How an antibody Fv meets the loop surface of a cupin-like protein

The surface this binder covers is built mostly from loops, with short strand and helix segments at its edges. It is chemically mixed: acidic side chains lie at one side, a proline- and histidine-containing loop crosses the middle, and an arginine-bearing tail closes the other side. The target is a quercetin dioxygenase-like cupin family protein from Granulicella, and the binder is an antibody Fv, a paired heavy and light variable domain. The structures and the outcomes described here were all computed; none was measured at the bench.

Target sequence: MSSSTAHHTSWAELPVEQLDSLLTRQFVTGSQVMLARLELKKGSTGPRHVHPNEQISYLAVGAMRFSIGEEGSAEERIVRAGDVLVIPGNLPHTAEAIEDTVIFDIFAPPRTEWLGRNNG

Starting design: VH: QVQLVESGGGLVKPGGSLRLSCAASGFTFRLYYMTWIRQAPGQGLEWVSYISARGEQTYYADSVKGRFTISRDNAKNSLFLQMNSLRVEDTAVYYCARGYDIPMFDVWGQGTTVTVSS VL: DIQMTQSPSSLSASVGDRVTITCRASQSIYDNVNWYQQKPGKAPKLLIYAASYLKSGVPSRFSGSGSGTDFTLTISSLQPEDFATYYCQQGYDYTPITFGQGTRLEIK

The predicted pose of the binder on its target:
């Protein structure tokens, strides 16, 4: 019999990581792609992000201001509920929640450094 | 001209204290994780401590936990390391370095020397 | 703790040589390895992140490869400015972040 088995779960069952006072993260991963769900309170500004993984962000609730590219030449975009943003791998970016926000990030390949972290 | 400059190193007796500072310029300091990494004379690199961009999450090597405190002042573009209960094995050059949401360190200061000797 | 073991601890080579330095992690860390160069009296400089991605401004003679536990840094044609100590560093586990012991590359 094949070892190829679907894995079924829900956001309610997945661990919630409190990354800081304004930001929570949950994720589920396959071998080739990762899906993350982030909740941000208004004013949450993530760190500068640089990773080789391609990122597709779907904003489900709220709005975020993205800064995309190297400092000094970065492009700003307001991303609102219903919008989708594709960020190529290795393109530096950061984002600020300008409203209370729920955003889904897809990464390919998976963010494997998240698998090693101790969530405490 | 992205730059990190450490200061506050010096000679101190075992059991003493020192406070290291790292001044940042040329980038938006509040958006970056920051780290302290040390190198004992003739030895390799040893990670000491790491702090999140907003300063709410801090991490320490076991060898310094409880004795060292990392902090930052984003309004002054400054990173700090308070070192208490110093030991001879804390003798090293201390570097501050800039990090991201992945732990890679792309900008380093030139280091400040801490010598713990009786 | 994830230990990073580099080999060799030192080597001598001539300008123009191809040089390979290896780093082994004590457990799988996928591609979460960075490589640094340090010259005497200077701070380290990032060369490669995520095992194989060259930092902007680093010469193309540097390359990285590997995944899981075994990683390599290769210098395809050694230049005089490449004589330095090289460190690998795992970025998989934040507590603690760990470096290899270093590889000193010397002129023959």
């Amino acid at each position: 019999m094949s070892s190829s088995t679907a894995h079924h779960t829900s956001w309610a069952e997945l661990p919630v990581e409190q990354l800081d006072s304004l930001l929570t993260r949950q994720f589920v991963t396959g071998s080739q792609v990762m899906l993350a769900r982030l909740e941000l309170k208004k004013g949450s500004t993530g760190p500068r992000h640089v990773h080789p993984n391609e990122q597709i962000s779907y904003l489900a609730v709220g709005a975020m201001r993205f800064s995309i590219g190297e400092e000094g030449s970065a492009e700003e975009r307001i991303v609102r509920a219903g919008d989708v943003l594709v960020i190529p791998g290795n393109l530096p970016h950061t984002a600020e929640a300008i409203e209370d926000t729920v955003i889904f990030d897809i990464f390919a390949p998976p963010r494997t450094e998240w698998l090693g972290r101790n969530n405490g | 001209q992205v730059q990190l400059v450490e200061s506050g190193g010096g000679l101190v007796k075992p059991g003493g204290s020192l406070r290291l500072s790292c001044a940042a310029s040329g980038f938006t300091f509040r958006l970056y994780y920051m780290t302290w990494i040390r190198q004992a004379p003739g030895q390799g690199l040893e990670w000491v401590s790491y702090i999140s961009a907003r300063g709410e999450q801090t991490y320490y090597a076991d060898s310094v936990k409880g004795r060292f405190t990392i902090s930052r002042d984003n309004a002054k573009n400054s990173l700090f390391l308070q070192m208490n209960s110093l030991r001879v094995e804390d003798t090293a050059v201390y570097y501050c370095a800039r990090g991201y949401d992945i732990p890679m360190f792309d900008v380093w200061g030139q280091g400040t020397t801490v010598t713990v000797s009786s | 703790d994830i230990q990073m073991t580099q080999s060799p601890s030192s080597l001598s080579a001539s300008v123009g040589d191809r040089v390979t330095i290896t780093c082994r992690a004590s457990q799988s860390i996928y591609d979460n390895v960075n490589w640094y160069q340090q010259k005497p009296g200077k701070a380290p400089k990032l060369l490669i992140y995520a095992a194989s991605y060259l930092k902007s401004g680093v010469p193309s003679r540097f390359s990285g490869s590997g995944s899981g536990t075994d990683f390599t840094l290769t210098i395809s044609s050694l230049q005089p400015e490449d004589f330095a100590t090289y460190y690998c560093q795992q970025g998989y586990d934040y507590t603690p972040i760990t470096f290899g012991q270093g590889t000193r590359l010397e002129i023959k």

Residues are numbered sequentially along each chain, not by an antibody scheme. The prefixes H: and L: mark the binder's heavy and light chains; residues without a prefix belong to the target. In the starting model, the heavy chain covered Asp20 to Leu22, the loop from Thr45 to Val50, and Glu71. The light chain covered Pro52, Asn90 and much of the stretch from Thr112 to Arg117. H:Asp101, in the third heavy loop, reached across to Arg111 and Arg117. Each round changed one or two residues of the running best, which at first was the starting design.

The first round tested H:Arg54Thr/L:Asn32Ser. This was the variant whose binding to the target was assessed, and that binding was predicted to be far weaker than that of the running best, which stayed unchanged. H:Arg54, in the second heavy loop, had formed a salt bridge with Asp20 and packed on Leu22. L:Asn32, in the first light loop, had hydrogen-bonded to Thr112 and packed on Glu113. The model could not place the variant reliably, so its new contacts cannot be read. Threonine carries no charge to pair with Asp20, which may have contributed, but the round does not separate the two edits.

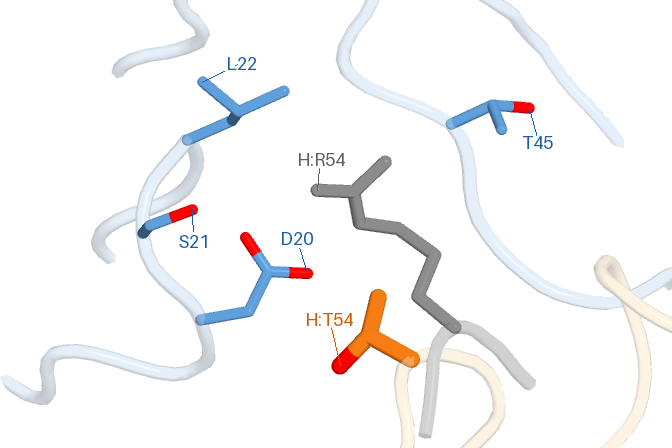
H:Arg54Thr in close-up, with the old side chain in gray, the new one in orange and target residues Asp20, Ser21, Leu22 and Thr45 in blue. Dashes in these pictures mark polar contacts in a single prediction; the discussion ignores those that don't recur across predictions.

The next round combined H:Arg54Phe/H:Asp101Ala. The binder with this pair was expected to bind the target far less avidly than the running best, and it was not kept. H:Arg54 had the contacts just described. H:Asp101 had formed a salt bridge with Arg111, hydrogen bonds to His49 and to the backbone of Val50, and a backbone hydrogen bond to Arg117. Both edits removed a charge that had an opposite partner on the target, a likely reason for the drop, though the pair alone could not show how much each contributed.

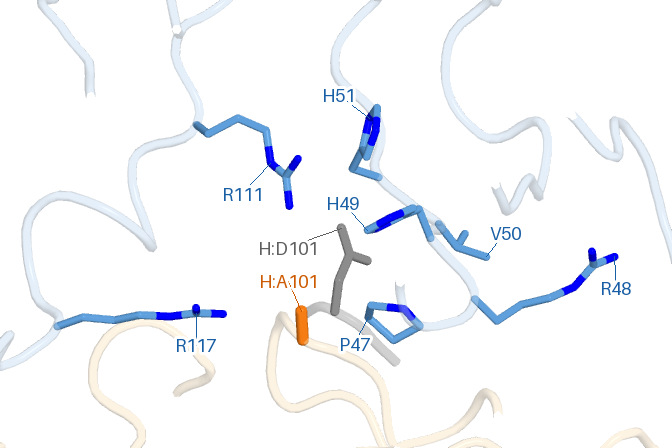
H:Asp101Ala, laid onto the earlier design's pose, near target residues Pro47, Arg48, His49, Val50, His51, Arg111 and Arg117.

L:Tyr94Ile followed, in the third light loop. When it was introduced, the modelled complex with the target was about as tight as before, and the running best was retained. L:Tyr94 had hydrogen-bonded to Arg117 and packed on it; isoleucine packed on Asn119 instead. H:Tyr32 also lost its packing on Glu71. The new packing may have offset the lost contacts.

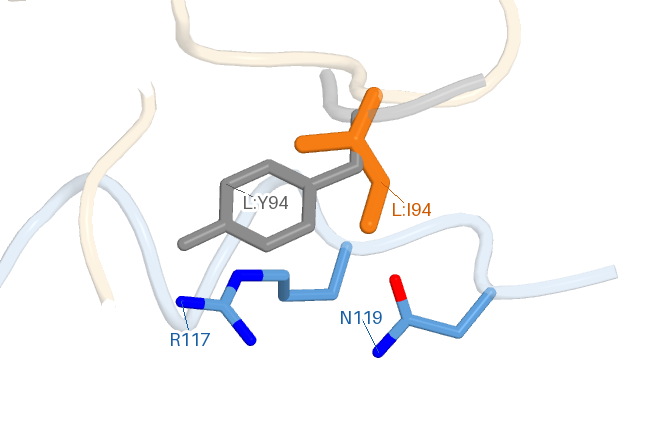
L:Tyr94Ile beside target residues Arg117 and Asn119.

H:Asp101Ala was then tried alone. The variant's binding to the target was predicted to be far weaker than that of the running best, so the aspartate stayed. The model gave no dependable placement for the altered complex. Alanine can neither pair with Arg111 nor make the side-chain hydrogen bonds to His49 and the Val50 backbone, and this loss probably explains the result. Here no second edit shared the blame.

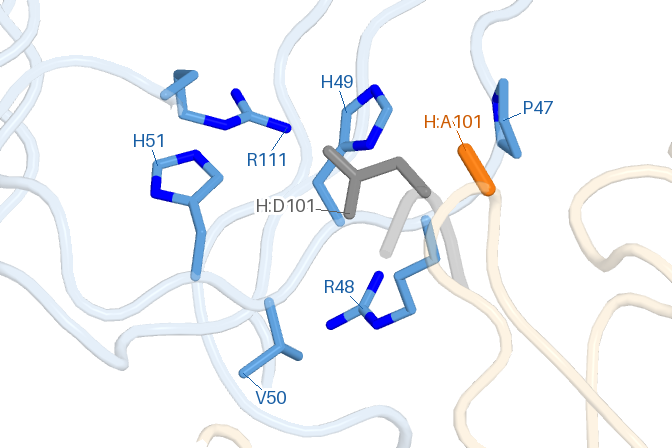
H:Asp101Ala alone, with target residues Pro47, Arg48, His49, Val50, His51 and Arg111.

H:Arg54Phe was also tested alone. The binder carrying it should bind the target far less avidly than the running best, according to the prediction, and the arginine was kept. Phenylalanine is large and nonpolar, so it might have packed on Leu22, but it cannot replace the salt bridge with Asp20. That missing charge is the likely cause, although the variant's own pose was too uncertain to confirm it.

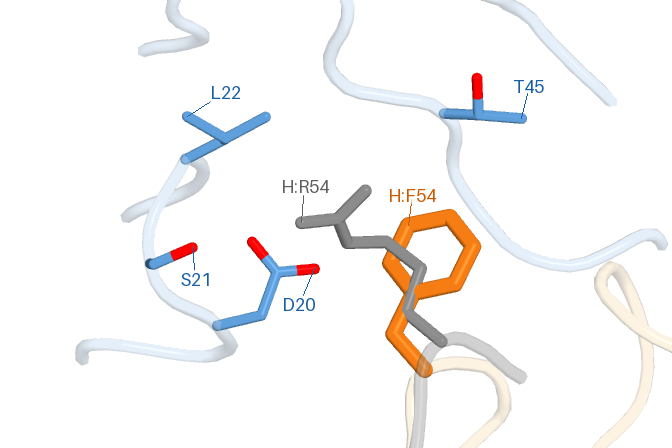
H:Arg54Phe near target residues Asp20, Ser21, Leu22 and Thr45.

The following round joined H:Glu56Leu/L:Asp93Ser. With both introduced, the modelled complex with the target was much weaker, and neither edit was carried forward. H:Glu56, in the second heavy loop, sat close to Asp20, an unfavorable pairing of like charges, yet it also hydrogen-bonded to the side chain and backbone of Ser21. L:Asp93 had only a marginal contact with Gly116. Leucine cannot make those hydrogen bonds, which plausibly mattered more than relief from the repulsion, but the edits were not tested apart.

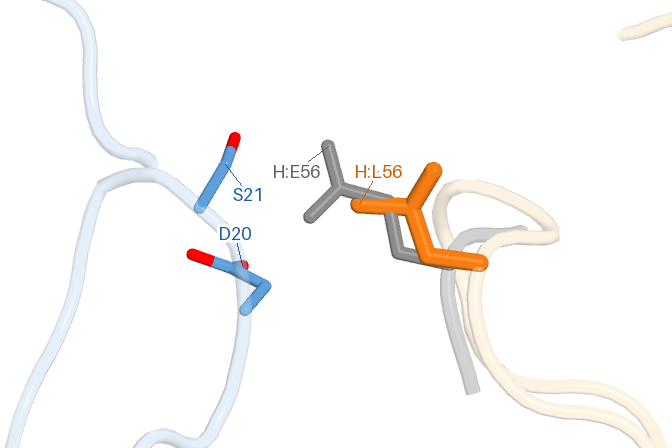
H:Glu56Leu facing target residues Asp20 and Ser21.

H:Tyr32Gly/H:Tyr100Phe came next. The variant's binding to the target was predicted to be far weaker than that of the running best, which remained in place. H:Tyr32, in the first heavy loop, had packed on Arg48 and Glu71 and hydrogen-bonded to Glu71. H:Tyr100, in the third, had packed on Arg48 and Val50. Glycine removes a whole side chain, whereas phenylalanine keeps the aromatic ring, so the glycine edit may have been the costlier one; this round could not prove it.

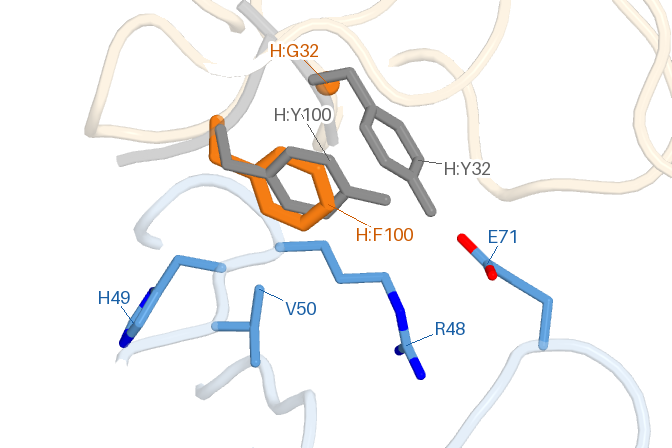
H:Tyr32Gly and H:Tyr100Phe around target residues Arg48, His49, Val50 and Glu71.

H:Tyr32Leu tested the first of those positions by itself. The binder with leucine was expected to bind the target far less avidly than the running best, and tyrosine was retained. Leucine has bulk but no hydroxyl group, so it cannot keep the hydrogen bond to Glu71, and it has no aromatic ring to lay against Arg48. Either loss could account for the drop; the unreliable pose does not show which.

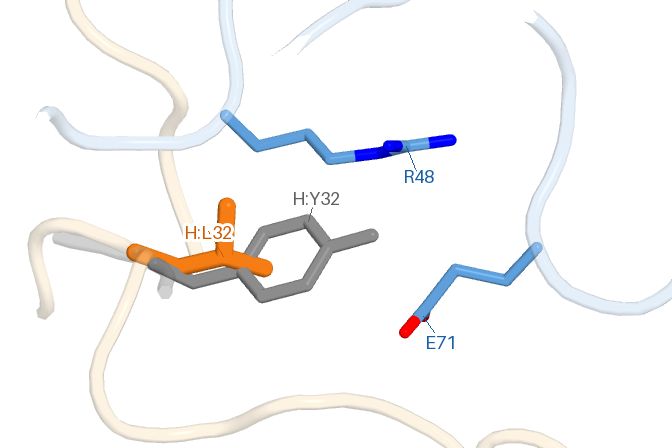
H:Tyr32Leu, laid onto the earlier design's pose, with target residues Arg48 and Glu71.

H:Asp101Met returned to the third heavy loop. When it was introduced, the predicted complex with the target was much weaker, and the running best did not change. Methionine is larger than aspartate but uncharged, so size did not make up for the missing partner to Arg111. The same inference fits the alanine result at this position.

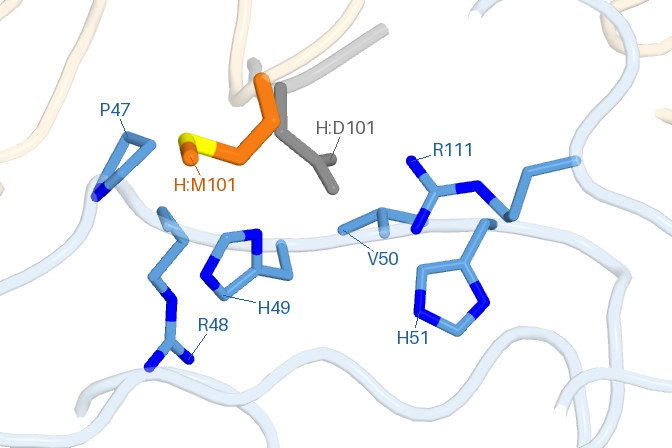
H:Asp101Met, laid onto the earlier design's pose, with target residues Pro47, Arg48, His49, Val50, His51 and Arg111.

H:Tyr33Val changed a residue in the first heavy loop. The variant's binding to the target was predicted to be stronger than that of the running best, so it became the new running best. H:Tyr33 had packed on Pro47, while valine made only slight contact there. Elsewhere, L:Tyr49 gained packing on Val50. That gain may have helped, but the contacts do not fully explain why a smaller side chain did better.

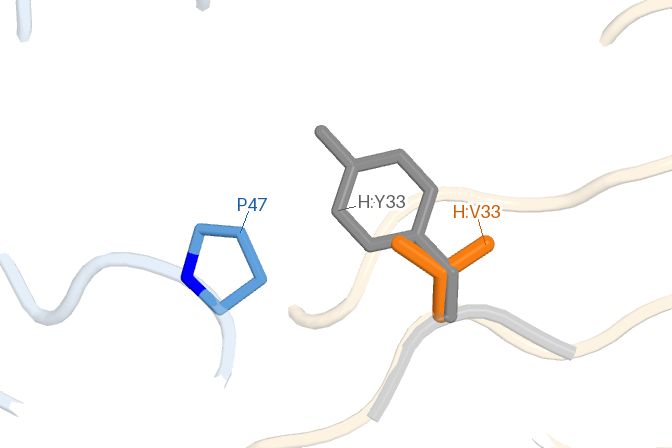
H:Tyr33Val beside target residue Pro47.

H:Leu31Lys was made on this new background. The binder with lysine should bind the target about as avidly as the running best, by the model's estimate, and the edit was not carried forward. H:Leu31 had packed on Thr45 and Thr94 and shared a backbone-to-backbone hydrogen bond with Arg48. Lysine kept that backbone bond and the packing on Thr94, and added hydrogen bonds to both threonines; H:Arg54 also came to pack on Thr45. Polar contacts seem to have replaced some nonpolar ones without net benefit.

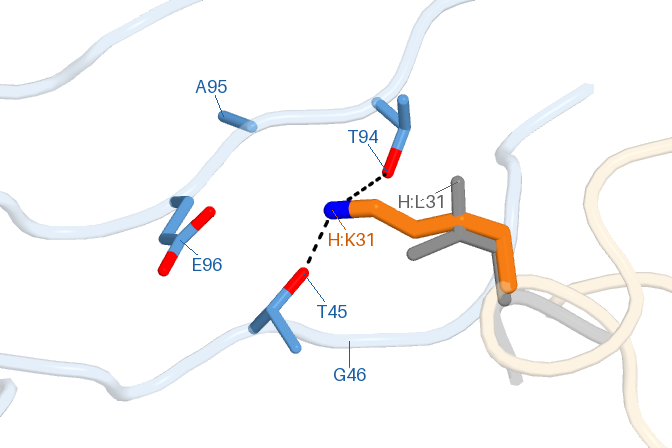
H:Leu31Lys near target residues Thr45, Gly46, Thr94, Ala95 and Glu96.

L:Tyr49Leu altered a light-chain framework residue at the interface. When it was introduced, the modelled complex with the target was weaker, and tyrosine stayed. L:Tyr49 had hydrogen-bonded to Asn90 and packed on Val50; leucine held no steady contact with the target, and H:Met104 lost its packing on Val50 as well. Leucine lacks the hydroxyl group needed for a side-chain hydrogen bond to Asn90, a probable part of the cost.

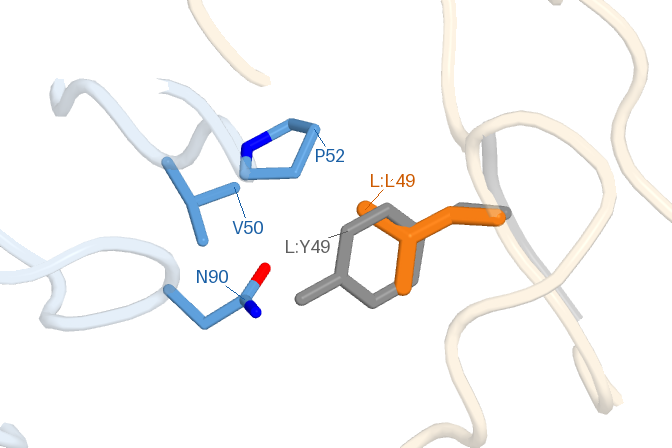
L:Tyr49Leu with target residues Val50, Pro52 and Asn90.

H:Ala53Trp/H:Glu56Lys changed two residues of the second heavy loop. The variant's binding to the target was predicted to be far weaker than that of the running best, and both edits were dropped. H:Ala53 had packed on Pro47, and H:Glu56 had kept its hydrogen bonds to Ser21 beside Asp20. Lysine would have turned a like-charge pairing into an opposite one, yet the pair still failed. The much bulkier tryptophan may have fitted poorly, but with no reliable pose the cause remains open.

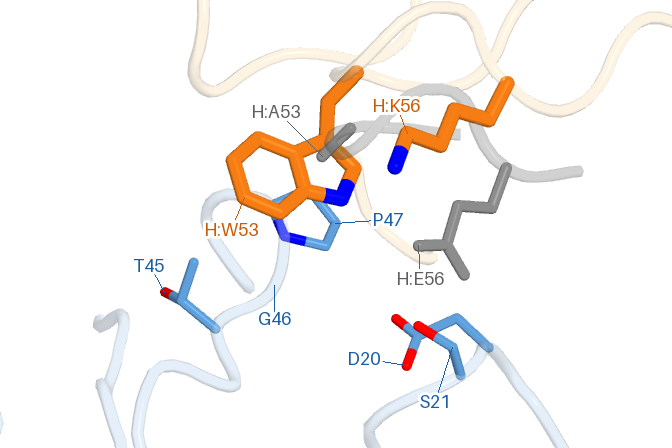
H:Ala53Trp and H:Glu56Lys near target residues Asp20, Ser21, Thr45, Gly46 and Pro47.

H:Gln57Lys/L:Thr95Ser paired an edit in the second heavy loop with one in the third light loop. The binder with both was expected to bind the target more avidly than the running best, and it took that place. H:Gln57 had hydrogen-bonded to the backbone of Leu19 and packed on Leu19; lysine kept the packing and bonded to the backbone of Gln18 instead. L:Thr95 had hardly met Asn119, whereas serine packed on Asn118 and made a hydrogen bond to it through its own backbone. H:Tyr59 gained packing on Asn118, L:Asp1 a salt bridge with Arg117, and L:Asp93 a hydrogen bond to the backbone of Arg117. These added contacts around the tail may explain the gain, but the two edits cannot be credited separately.

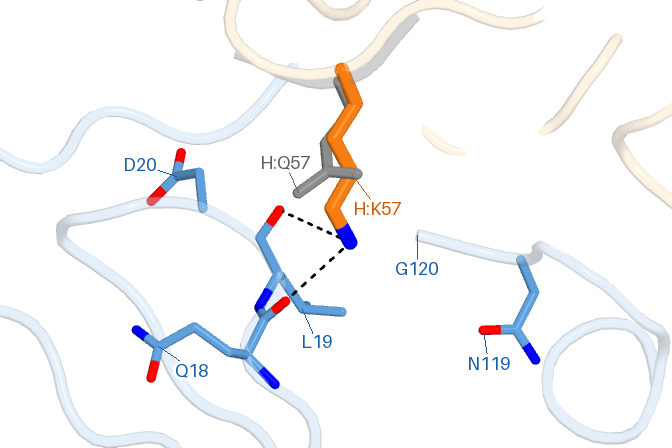
H:Gln57Lys near target residues Gln18, Leu19, Asp20, Asn119 and Gly120.

That design, carrying H:Tyr33Val, H:Gln57Lys and L:Thr95Ser, was the overall best, and its predicted binding was far stronger than that of the start.

Final design: VH: QVQLVESGGGLVKPGGSLRLSCAASGFTFRLYVMTWIRQAPGQGLEWVSYISARGEKTYYADSVKGRFTISRDNAKNSLFLQMNSLRVEDTAVYYCARGYDIPMFDVWGQGTTVTVSS VL: DIQMTQSPSSLSASVGDRVTITCRASQSIYDNVNWYQQKPGKAPKLLIYAASYLKSGVPSRFSGSGSGTDFTLTISSLQPEDFATYYCQQGYDYSPITFGQGTRLEIK

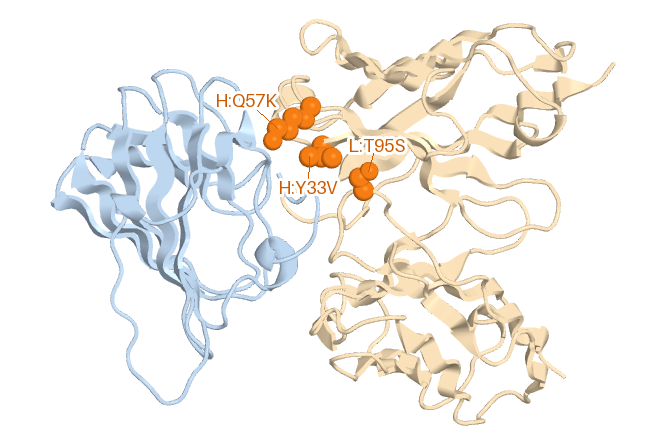
The whole final complex, with the target in pale blue, the binder in pale orange and the side chains that differ from the start as orange spheres.

For this target, the predictions favor a binder that answers its charges. Position H:54 calls for a positive side chain facing Asp20, since neither threonine nor phenylalanine sufficed, though threonine was tested only in a pair. Position H:101 calls for a negative one facing Arg111; alanine and methionine both failed alone. H:Tyr32 and L:Tyr49 are best left as tyrosines, which combine an aromatic ring with a polar group near Glu71 and Asn90. H:Glu56 also appears worth keeping for its bonds to Ser21, despite the nearby Asp20, but both of its replacements were tested alongside other edits. H:31 and L:94 look tolerant, at least of lysine and isoleucine respectively. A smaller side chain is favored at H:33, and lysine at H:57 together with serine at L:95 is favored as a pair. What the predictions advise against is removing a charge that already has an opposite partner, or trading these interface tyrosines for aliphatic side chains.